# Reading a Binder's Interface: Small Changes Against tRNA Dimethylallyltransferase

The target is tRNA dimethylallyltransferase from a member of the Parcubacteria group, an enzyme that modifies certain tRNAs. The binder is a 92-residue minibinder. Everything here, shapes and outcomes alike, comes from computed predictions; no affinity was measured.

Target sequence: MFKPIIVILGQTATGKSALAVKIARKVDGEIISADSRQVYKGLDIGTGKITEKEMKGTPHYLLDVADPKRKFTVAKYKNLAENKIKEIIARGKIPIICGGTGFYIDAVTRGIVFPEVPPNHALRKRLALVSDRVLMLKLQKLDPERAKNIDPRNKVRLIRAIEIAKALGKVPKITEVKPMYRFIKIGLYLPSDKLKKKIEKRVEKMFKDGLLKEIKKLKKAGISDKRLKELGFEYYKPTPEKVIQETLKYAKRQMTWFKRDKEIKWLDASKIQKVVLNKQVLRPLA

Starting binder sequence: MMIALEFPDGYAILVRRKGKKFEVTIWDLNDMRLEYEAELSERELLSFLSLALEYISAGKDFESFMEALSKSLPKIFEKFQENAEKIRKEQE

A model of the two together, with the target as the first chain:
């Protein structure tokens, strides 16, 4: 039985990274980042990426692993994170997942499956010899709802729909697959007035530290305006007021995602004490 | 166990079993925004995922998929539309 993995999650600006480093130093742990924008090289100021000084010698993984020109998928995150978990455990250390991207956290901790139906060339070869009428009958048996409105003369589409239906025929028989690891999930929040003040200070610091210079650097490296919009509201024509408003909305959406997980133990970030950390984190590890 | 499908533009479909039915949520992952939610039967889920995989594997974006959904599986499309505005407002 593996020791449990620690997960530090919650809203932006609540101090998740600092808490994760503090815990890592106490339990001889290493940190796997779970932030969908901090995976990108060169998105440092606008994403609030932890600095080397703030790491205090604690190893961090899955920061700066992706080219900002291309989308980094959740499926790729899951694969890389699971590999890092294995590596950290093999070194006798405690993995700590830390971040605010709920989908990344859930992909690793709740066992999300990303089904693929690659071309089945043998099946396609056989179906290519079959008339459109027979293809429609096959599809109608496998997937009657798709058959109602699909063009019966589009052989390529018919074959693809049959191919997918055969591959997915057992999806409704999804069985519960237990995760290989046990997770201790700690969520940080702040009361709305304190959160707003923290966000305001963070955004002021972003502009003071050179957010606009960081954006110019990304443009020089060939990042388009369209891609900057996709990377986040901080990266496309930002003003302090706009970024504050959008960060507050984003923090609400983070909670919308996280509240669906009843296993999270929520801590008020303004009131964290040594006794609470011992009870919620250190004692369950023993 | 959950199932997820990811579109190239950052939209994602998430499926969770809820008894004999399935809760299906659709998210804009660029903003972590819940856009749609519906409860589907097993048969509805199969058809829905089949269409989504067809469009995803062809490199199509989420808007193209939703247009196709409205034409190919209109009853399922209606389920997603019933509360879409309310869902979006609740996150603002």
């Amino acid at each position: 039985m593996f020791k449990p993995i620690i997960v530090i999650l919650g809203q932006t600006a609540t101090g998740k990274s600092a808490l994760a480093v503090k815990i890592a130093r106490k339990v001889d742990g290493e940190i796997i980042s779970a932030d969908s924008r901090q995976v990108y090289k060169g998105l440092d100021i606008g994403t609030g990426k932890i600095t080397e000084k703030e790491m205090k010698g604690t190893p961090h993984y899955l920061l700066d692993v992706a080219d900002p020109k291309r989308k980094f998928t959740v499926a790729k995150y899951k694969n890389l994170a699971e590999n890092k978990i294995k590596e950290i455990i093999a070194r006798g250390k405690i993995p700590i997942i830390c971040g605010g991207t709920g989908f990344y956290i859930d992909a690793v901790t709740r066992g999300i499956v990303f089904p693929e139906v690659p071309p089945n060339h043998a099946l396609r070869k056989r179906l290519a010899l079959v008339s459109d009428r027979v293809l429609m009958l096959k599809l109608q048996k496998l997937d009657p709802e798709r058959a109602k409105n699909i063009d019966p003369r589009n052989k390529v589409r018919l074959i693809r729909a049959i191919e997918i239906a055969k591959a997915l025929g057992k999806v409704p028989k999804i069985t519960e697959v237990k995760p290989m690891y046990r997770f201790i999930k700690i969520g940080l929040y702040l009361p709305s007035d304190k959160l707003k003040k923290k966000i305001e200070k963070r955004v002021e610091k972003m502009f003071k530290d050179g957010l606009l210079k960081e954006i110019k650097k990304l443009k020089k490296a060939g990042i388009s305006d369209k891609r900057l919009k996709e990377l986040g509201f901080e990266y496309y024509k930002p003003t302090p007021e706009k970024v504050i408003q959008e960060t507050l909305k984003y923090a609400k959406r983070q909670m919308t995602w996280f509240k669906r997980d009843k296993e999270i133990k929520w801590l008020d970030a303004s009131k964290i004490q040594k006794v609470v950390l011992n009870k919620q984190v250190l004692r369950p590890l023993a | 166990m959950m199932i997820a499908l990811e579109f190239p533009d950052g939209y994602a479909i998430l499926v969770r079993r809820k008894g004999k039915k399935f809760e299906v949520t659709i998210w804009d992952l660029n903003d972590m925004r819940l856009e749609y939610e519906a409860e589907l039967s097993e048969r509805e889920l199969l058809s829905f995922l089949s269409l989504a995989l067809e469009y995803i594997s062809a490199g199509k974006d989420f808007e193209s998929f939703m247009e196709a959904l409205s034409k190919s599986l209109p009853k399922i499309f209606e389920k997603f539309q019933e509360n879409a505005e309310k869902i979006r407002k609740e996150q603002e």

How does the starting design sit? In the model, the binder's first strand runs beside the target's V113, with M2 and A4 pairing backbone to backbone with it. L14, L29 and W27 lie near the target's aromatic F103 and W257. Binder acids E23 and E37 face R260. On the binder's first helix, L46 and L53 meet a nonpolar patch around I164 and L168, while E54 forms salt bridges with R146 and R157.

Each candidate below changes the template, meaning the best design so far. Try to predict each outcome before reading on.

## 1. G10W and L34Y

G10, on the binder's second strand, only grazes the target's K71. L34, on the fourth strand, only grazes R260. Does the variant carrying both mutations outperform the template at binding?

No, the two are predicted to perform alike. W10 now rests on K71, but Y34 still only brushes R260, and E92 loses its backbone hydrogen bond to K252. A bulky ring over a charged lysine probably adds little here. The starting design remains the template.

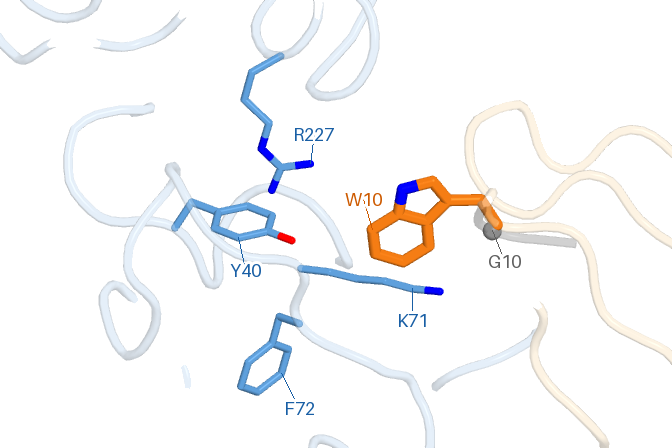
G10W in close-up, with the old side chain gray, the new one orange and target residues including K71 and F72 blue. Dashes in these pictures mark polar contacts in a single prediction; the discussion ignores those that don't recur across predictions.

## 2. M32P and L46F

M32, in a loop, touches the target's Y250 and W257. L46, on the first helix, touches L168. What is the predicted binding outcome of M32P with L46F?

An improvement. F46 reaches D143, A165, L168, G169 and V171, while P32 contacts Y250 and R253. D31 loses a backbone hydrogen bond to R253, and Q91 loses contact with the same residue. The larger aromatic side chain at 46 probably covers more nonpolar surface, though the pair was tested together. Both mutations enter the template.

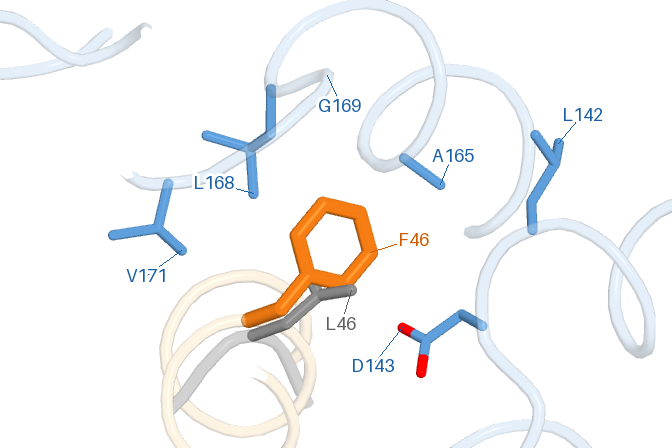
L46F in close-up beside the target's D143, A165, L168, G169 and V171.

## 3. E6T and K71R

In the new template, the binder's E6 forms a salt bridge with the target's K71 and its side chain hydrogen-bonds to the backbone of V74. The binder's own K71, on its second helix, hardly meets the target's N149. Characterise the predicted effect of these mutations on binding.

Neutral: binding is expected to be unaltered. T6 gives up the salt bridge and leans on F103, while R71 still hardly meets N149. M1 gains backbone hydrogen bonds with T175 and V177, which may offset what E6 loses. The template stays the same.

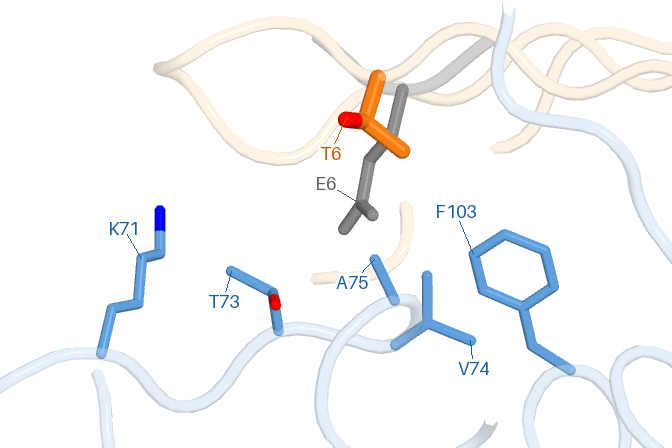
E6T in close-up with the target's K71, T73, V74, A75 and F103.

## 4. L14I and W27G

L14 touches the target's F103 and W257 from the second strand. W27, on the third, touches W257 and R260. Do L14I and W27G render the binder less effective at binding the target?

No; it is predicted to be equally effective. I14 keeps both aromatic contacts, but G27 has no lasting contact, and the salt bridges from E6 to K71 and from E23 to R260 disappear. P32 gains contact with W257 and a backbone hydrogen bond to R253. The contacts alone don't fully explain why such losses go unpunished. The template is unchanged.

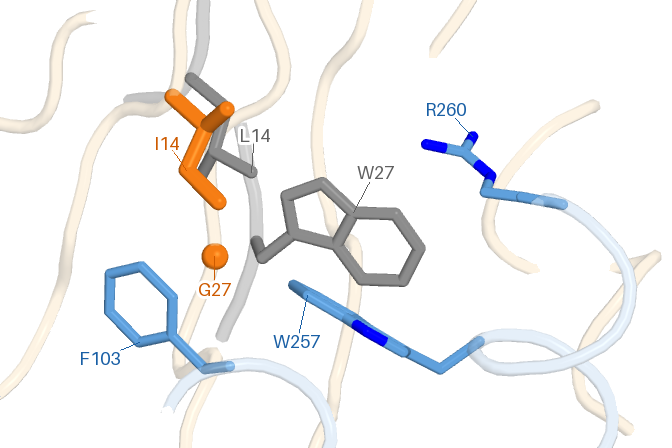
L14I and W27G in close-up with the target's F103, W257 and R260.

## 5. M1D, R33I, F46S and S50K

M1 touches the target's E176. R33 lies against R253 despite their matching charges. F46 covers the patch from D143 to V171, and S50 hydrogen-bonds to R146. Will these four mutations let the binder engage the target more strongly?

No, far less strongly, according to the prediction. S46 touches only K170, hydrogen-bonding to its backbone. K50 reaches I164, L168 and the backbone of G169, D1 makes only glancing contacts, and I33 makes none that last. A small, polar serine probably cannot replace the nonpolar cover of F46, but four simultaneous changes leave the blame shared. The template stands.

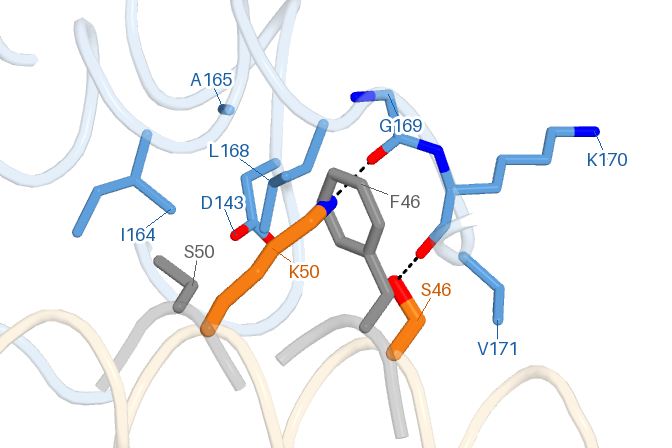
F46S and S50K in close-up with target residues including I164, L168, G169 and K170.

## 6. F7M, R17L, L29V and L45F

F7 and R17 only graze the target's K71 and P172, respectively. L29 touches F103 and W257, and L45 touches V171. Does this four-mutation variant outperform the template?

No, they are predicted to perform alike. V29 and F45 keep the contacts of the residues they replace, M7 still grazes K71, and L17 has no lasting contact. Three of the swaps exchange one nonpolar side chain for another, which probably explains the small effect. The template carries on.

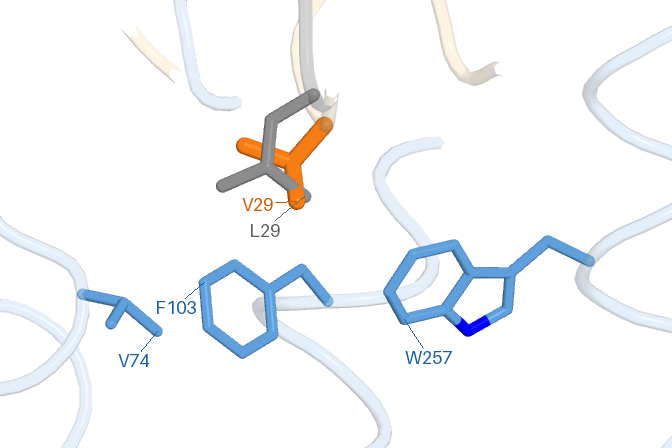
L29V in close-up with the target's V74, F103 and W257.

## 7. A4Q and A12M

A4 touches the target's F103 and F114 while its backbone pairs with V113. A12, on the neighbouring strand, also touches F103. What is the predicted binding outcome of A4Q with A12M?

A reduction. Q4 turns to A107 and G111, and its backbone pairs with I112 and F114 instead. M12 moves to V74, and L14 loses F103. The longer side chains probably disturb a close fit, although the pair cannot be separated. Neither mutation is kept.

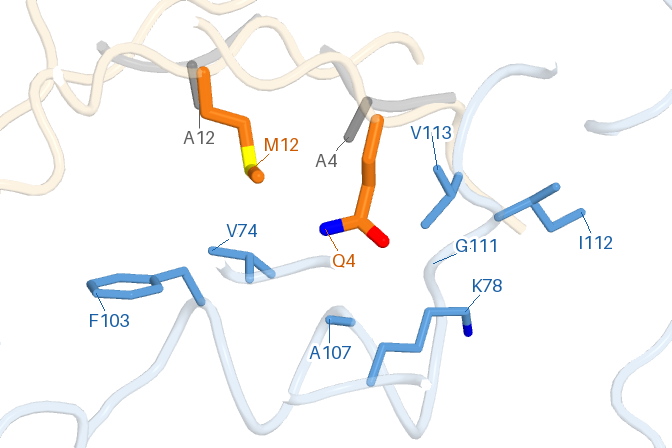
A4Q and A12M in close-up with target residues including V74, F103, A107, G111 and V113.

## 8. P32E, R33M, F46Y and S72T

P32 touches the target's Y250 and R253, and R33 touches R253. F46 covers its nonpolar patch, and S72 makes a backbone hydrogen bond to N149. Characterise the predicted effect of the four mutations.

Unfavourable: binding is expected to suffer. E32 hydrogen-bonds to Y250 but leaves R253, which M33 still touches. Y46 hydrogen-bonds to the backbone of A165 yet loses G169 and V171, while T72 keeps its link to N149. Adding a polar hydroxyl at 46 may suit this patch poorly, but the shared test cannot confirm it. The template stays put.

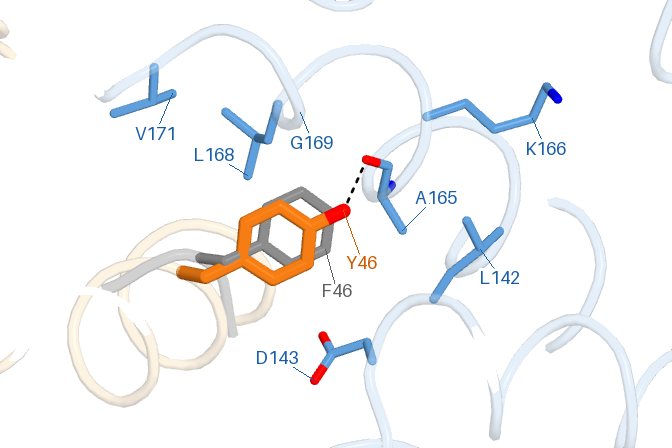
F46Y in close-up with target residues including D143, A165, L168, G169 and V171.

## 9. M2Y, E6Y, P32K and Y55K

M2 touches the target's R110 and I112 and pairs with V113 through its backbone. E6 holds K71 and V74, P32 touches Y250 and R253, and Y55 only grazes R157. Do these mutations render the binder less effective?

Yes, much less effective by prediction. Y2 retains M2's contacts, and Y6 touches V74 and F114. K32 hydrogen-bonds to S36 but sits near R37, and K55 sits near R157. A4, A12 and L14 all lose F103. Two new positive charges near target arginines are probably unhelpful, though they needn't account for the whole drop. The template is retained.

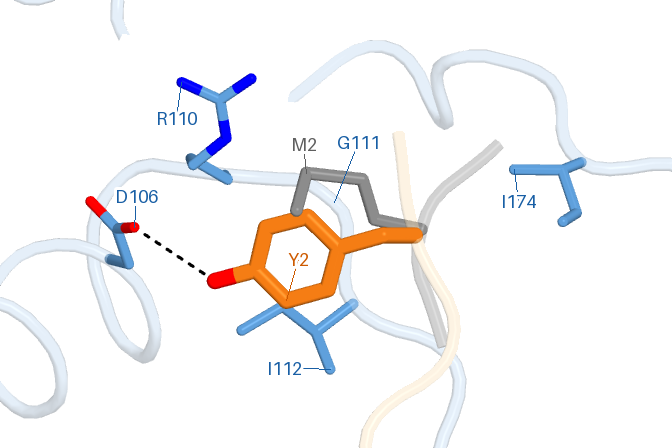
M2Y in close-up with the target's D106, R110, G111, I112 and I174.

## 10. E6P, R17K, W27Y and L49F

E6 holds the target's K71 and V74, and W27 touches W257 and R260. R17 only grazes P172, while L49, on the first helix, only grazes L168 and I174. Will these mutations let the binder engage the target more strongly?

No, less strongly, the model predicts. P6 touches V74 and F114, K17 grazes I174, and Y27 keeps W257 but not R260. F49 gains P115 and P172. The salt bridges of E6 and E23 vanish, yet candidate 4 lost the same two without a predicted penalty, so the contacts don't settle the cause. The template remains.

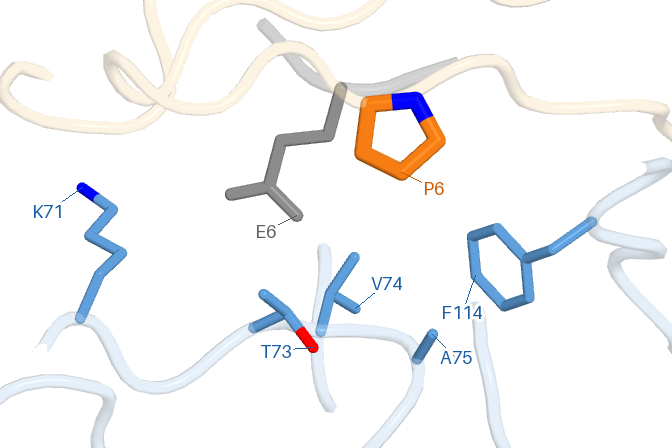
E6P in close-up with the target's K71, T73, V74, A75 and F114.

## 11. E37F and F46L

E37, on the fourth strand, forms a salt bridge with the target's R260. F46 covers the patch from D143 to V171. Does the E37F and F46L variant outperform the template at binding?

No, it is predicted to underperform. F37 finds no lasting contact, and L46 touches only L168. Losing a charge pair and an aromatic ring's wider coverage probably both matter, but this test cannot divide the cost. F46 and E37 stay in the template.

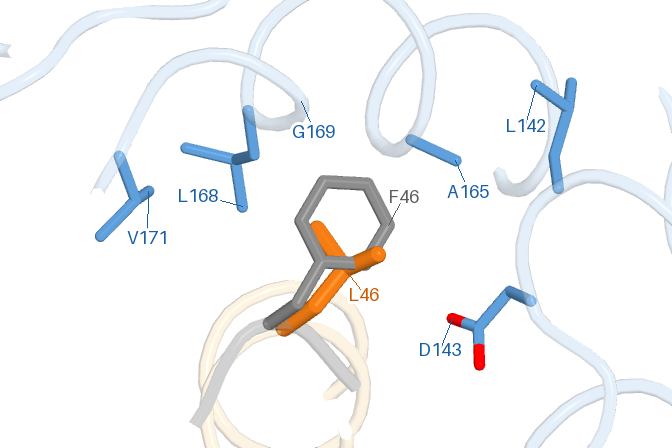
F46L in close-up with target residues including D143, A165, L168, G169 and V171.

## 12. A4P, D31N, L53I and E54F

A4 pairs with the target's V113, and D31 forms a salt bridge with R253. L53 touches I164 and L168, and E54 forms salt bridges with R146 and R157. What is the predicted binding outcome of these four mutations?

A large reduction. The binder shifts its position: P4 moves to A75 and K78, and M2 leaves R110 and I112. N31 keeps only a backbone hydrogen bond to R253. I53 adds V117, while F54 touches R157, R160 and I164 without any salt bridge. Proline's poor fit to strand pairing and the lost acids are likely contributors, in unknown proportion. The template holds.

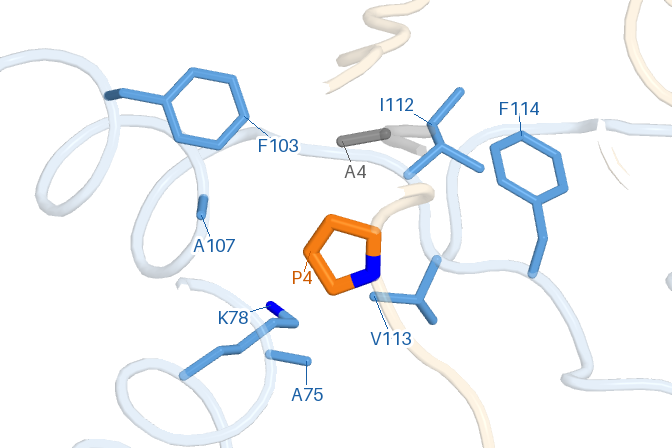
A4P in close-up with target residues including A75, K78, F103, V113 and F114.

## 13. E54Q and K71L

E54 forms salt bridges with the target's R146 and R157. The binder's K71 only grazes N149. Characterise the predicted effect of E54Q with K71L.

Unfavourable: binding is expected to suffer. Q54 keeps a hydrogen bond to R146 but has no charge to pair with either arginine, which is the likelier reason, since L71 grazes N149 just as before. Still, the two were tested together. The template is kept.

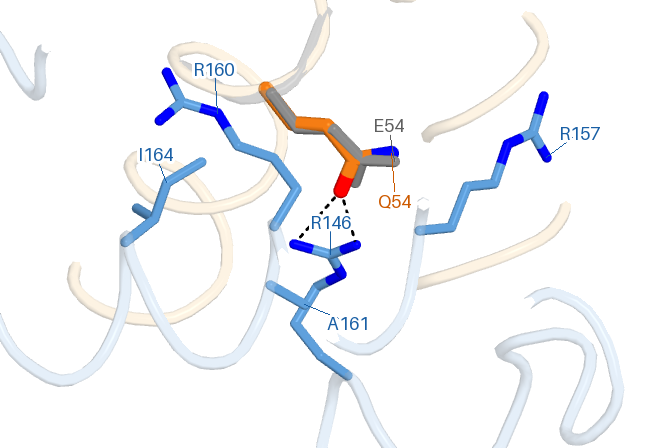
E54Q in close-up with the target's R146, R157, R160, A161 and I164.

## 14. E6A, F7G, L34M and R43Q

E6 holds the target's K71 and V74, while F7, L34 and R43 only graze K71, R260 and P144. Do these mutations render the binder less effective?

Yes, much less effective by prediction. A6 scarcely meets V74, M34 grazes R253, and G7 and Q43 have no lasting contact. Elsewhere, L29 loses F103 and D31 loses its salt bridge with R253. The scattered losses name no single culprit, especially as E6T was part of a neutral pair earlier. The template survives.

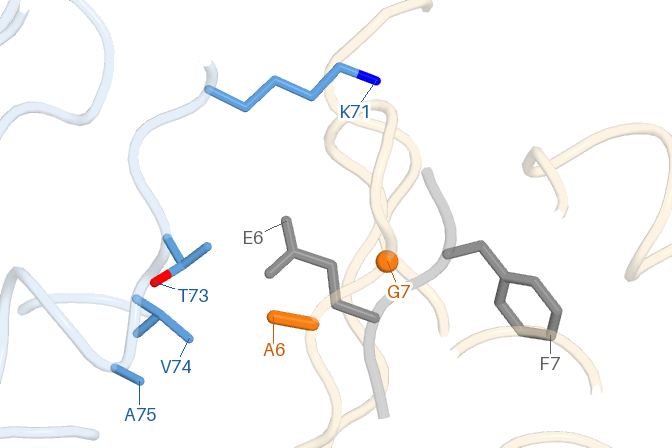
E6A and F7G in close-up with the target's K71, T73, V74 and A75.

## 15. E42N and L53V

E42 touches the target's P172 from the first helix, and L53 touches I164 and L168. Will E42N and L53V let the binder engage the target more strongly?

No, less strongly, the model predicts. N42 only grazes P172. V53 keeps I164 and adds V117 but loses L168, probably because valine is smaller than leucine. Either mutation could contribute. The template is unaltered.

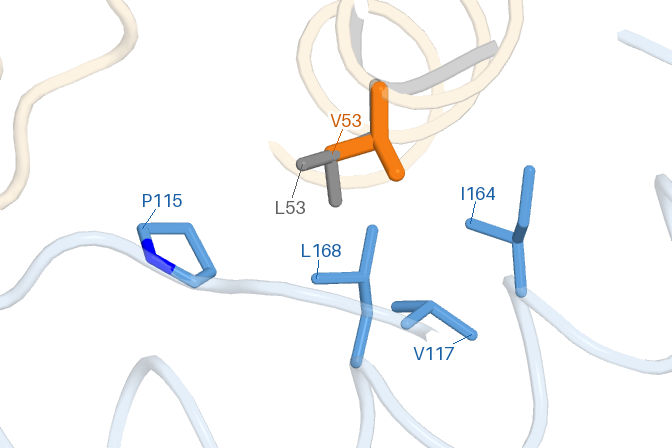
L53V in close-up with the target's P115, V117, I164 and L168.

## 16. A4G, S47G, D61S and S72E

A4 touches the target's F103 and F114 and pairs with V113. S47 hydrogen-bonds to D143, D61 touches nothing, and S72 makes a backbone hydrogen bond to N149. Does this variant outperform the template?

Yes, it is predicted to outperform it. E72 forms salt bridges with R146 and R157 and keeps the backbone bond to N149. G4 loses its aromatic contacts but still pairs with V113, G47 gives up its hydrogen bond, and S61 remains clear of the target. M1 gains G111, I174 and V177. A negative charge beside two arginines is the most likely help, though no test isolates it. All four mutations enter the template.

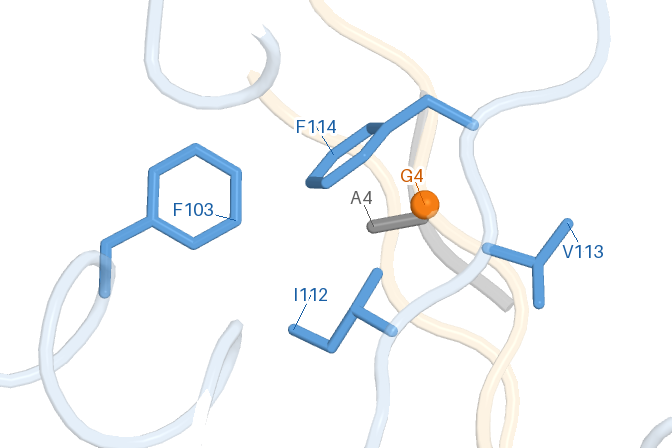
A4G in close-up with the target's F103, I112, V113 and F114.

## 17. L5R, E6D, L34H and E54D

L5 touches the target's P115, and E6 holds K71 and V74. L34 grazes R260, and E54 forms salt bridges with R146 and R157. What is the predicted binding outcome of these mutations?

A large reduction. The model finds no placement it can trust, so new contacts cannot be read. Swapping nonpolar L5 for a charged arginine and shortening two acids may all hurt, but nothing separates them. The template is not replaced.

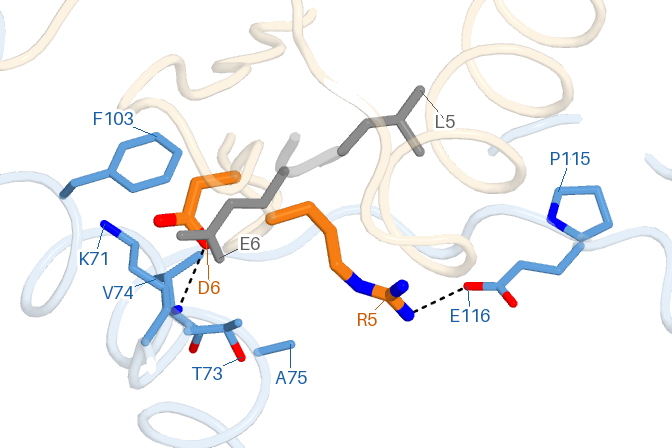
L5R and E6D in close-up with target residues including K71, V74, F103 and P115.

## The design that remains

The best design overall is the template from candidate 16. It differs from the start by A4G, M32P, L46F, S47G, D61S and S72E, and is predicted to bind better than the start.

Final binder sequence: MMIGLEFPDGYAILVRRKGKKFEVTIWDLNDPRLEYEAELSERELFGFLSLALEYISAGKSFESFMEALSKELPKIFEKFQENAEKIRKEQE

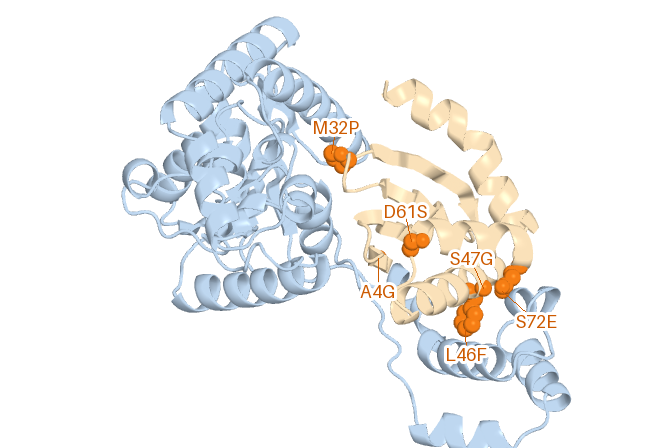
The whole final complex, with the target pale blue, the binder pale orange and side chains that differ from the start as orange spheres.

## What does this target want from a binder?

The predictions favor acids facing the target's arginines. E54 and E72 both reach R146 and R157, and every replacement tried at 54 (Q, F or D) belonged to a weaker variant. E23 and E37 face R260; E37F also appeared in a losing pair, but E23's salt bridge vanished once without a predicted cost.

They also favor nonpolar cover on the first helix. F46 suits the patch around A165 and L168, while S, Y and L at that position all came in weaker sets. Leucine at 53 looks preferable to valine or isoleucine, with the same caution about shared tests.

At position 4, keep the side chain small and the strand paired with V113: glycine came with an improvement, glutamine and proline with losses. Proline at 32 likewise outlasted glutamate and lysine. Position 6 is less clear, since threonine was tolerated in one pair while other replacements fell in losing groups. W27 may matter less than its size suggests, because W27G came with no predicted change.

What is best avoided? The predictions advise against extra positive charge near the target's arginines, polar side chains at 46, and proline at 4. Because most mutations were tested in groups, these are leanings to test singly, not settled rules.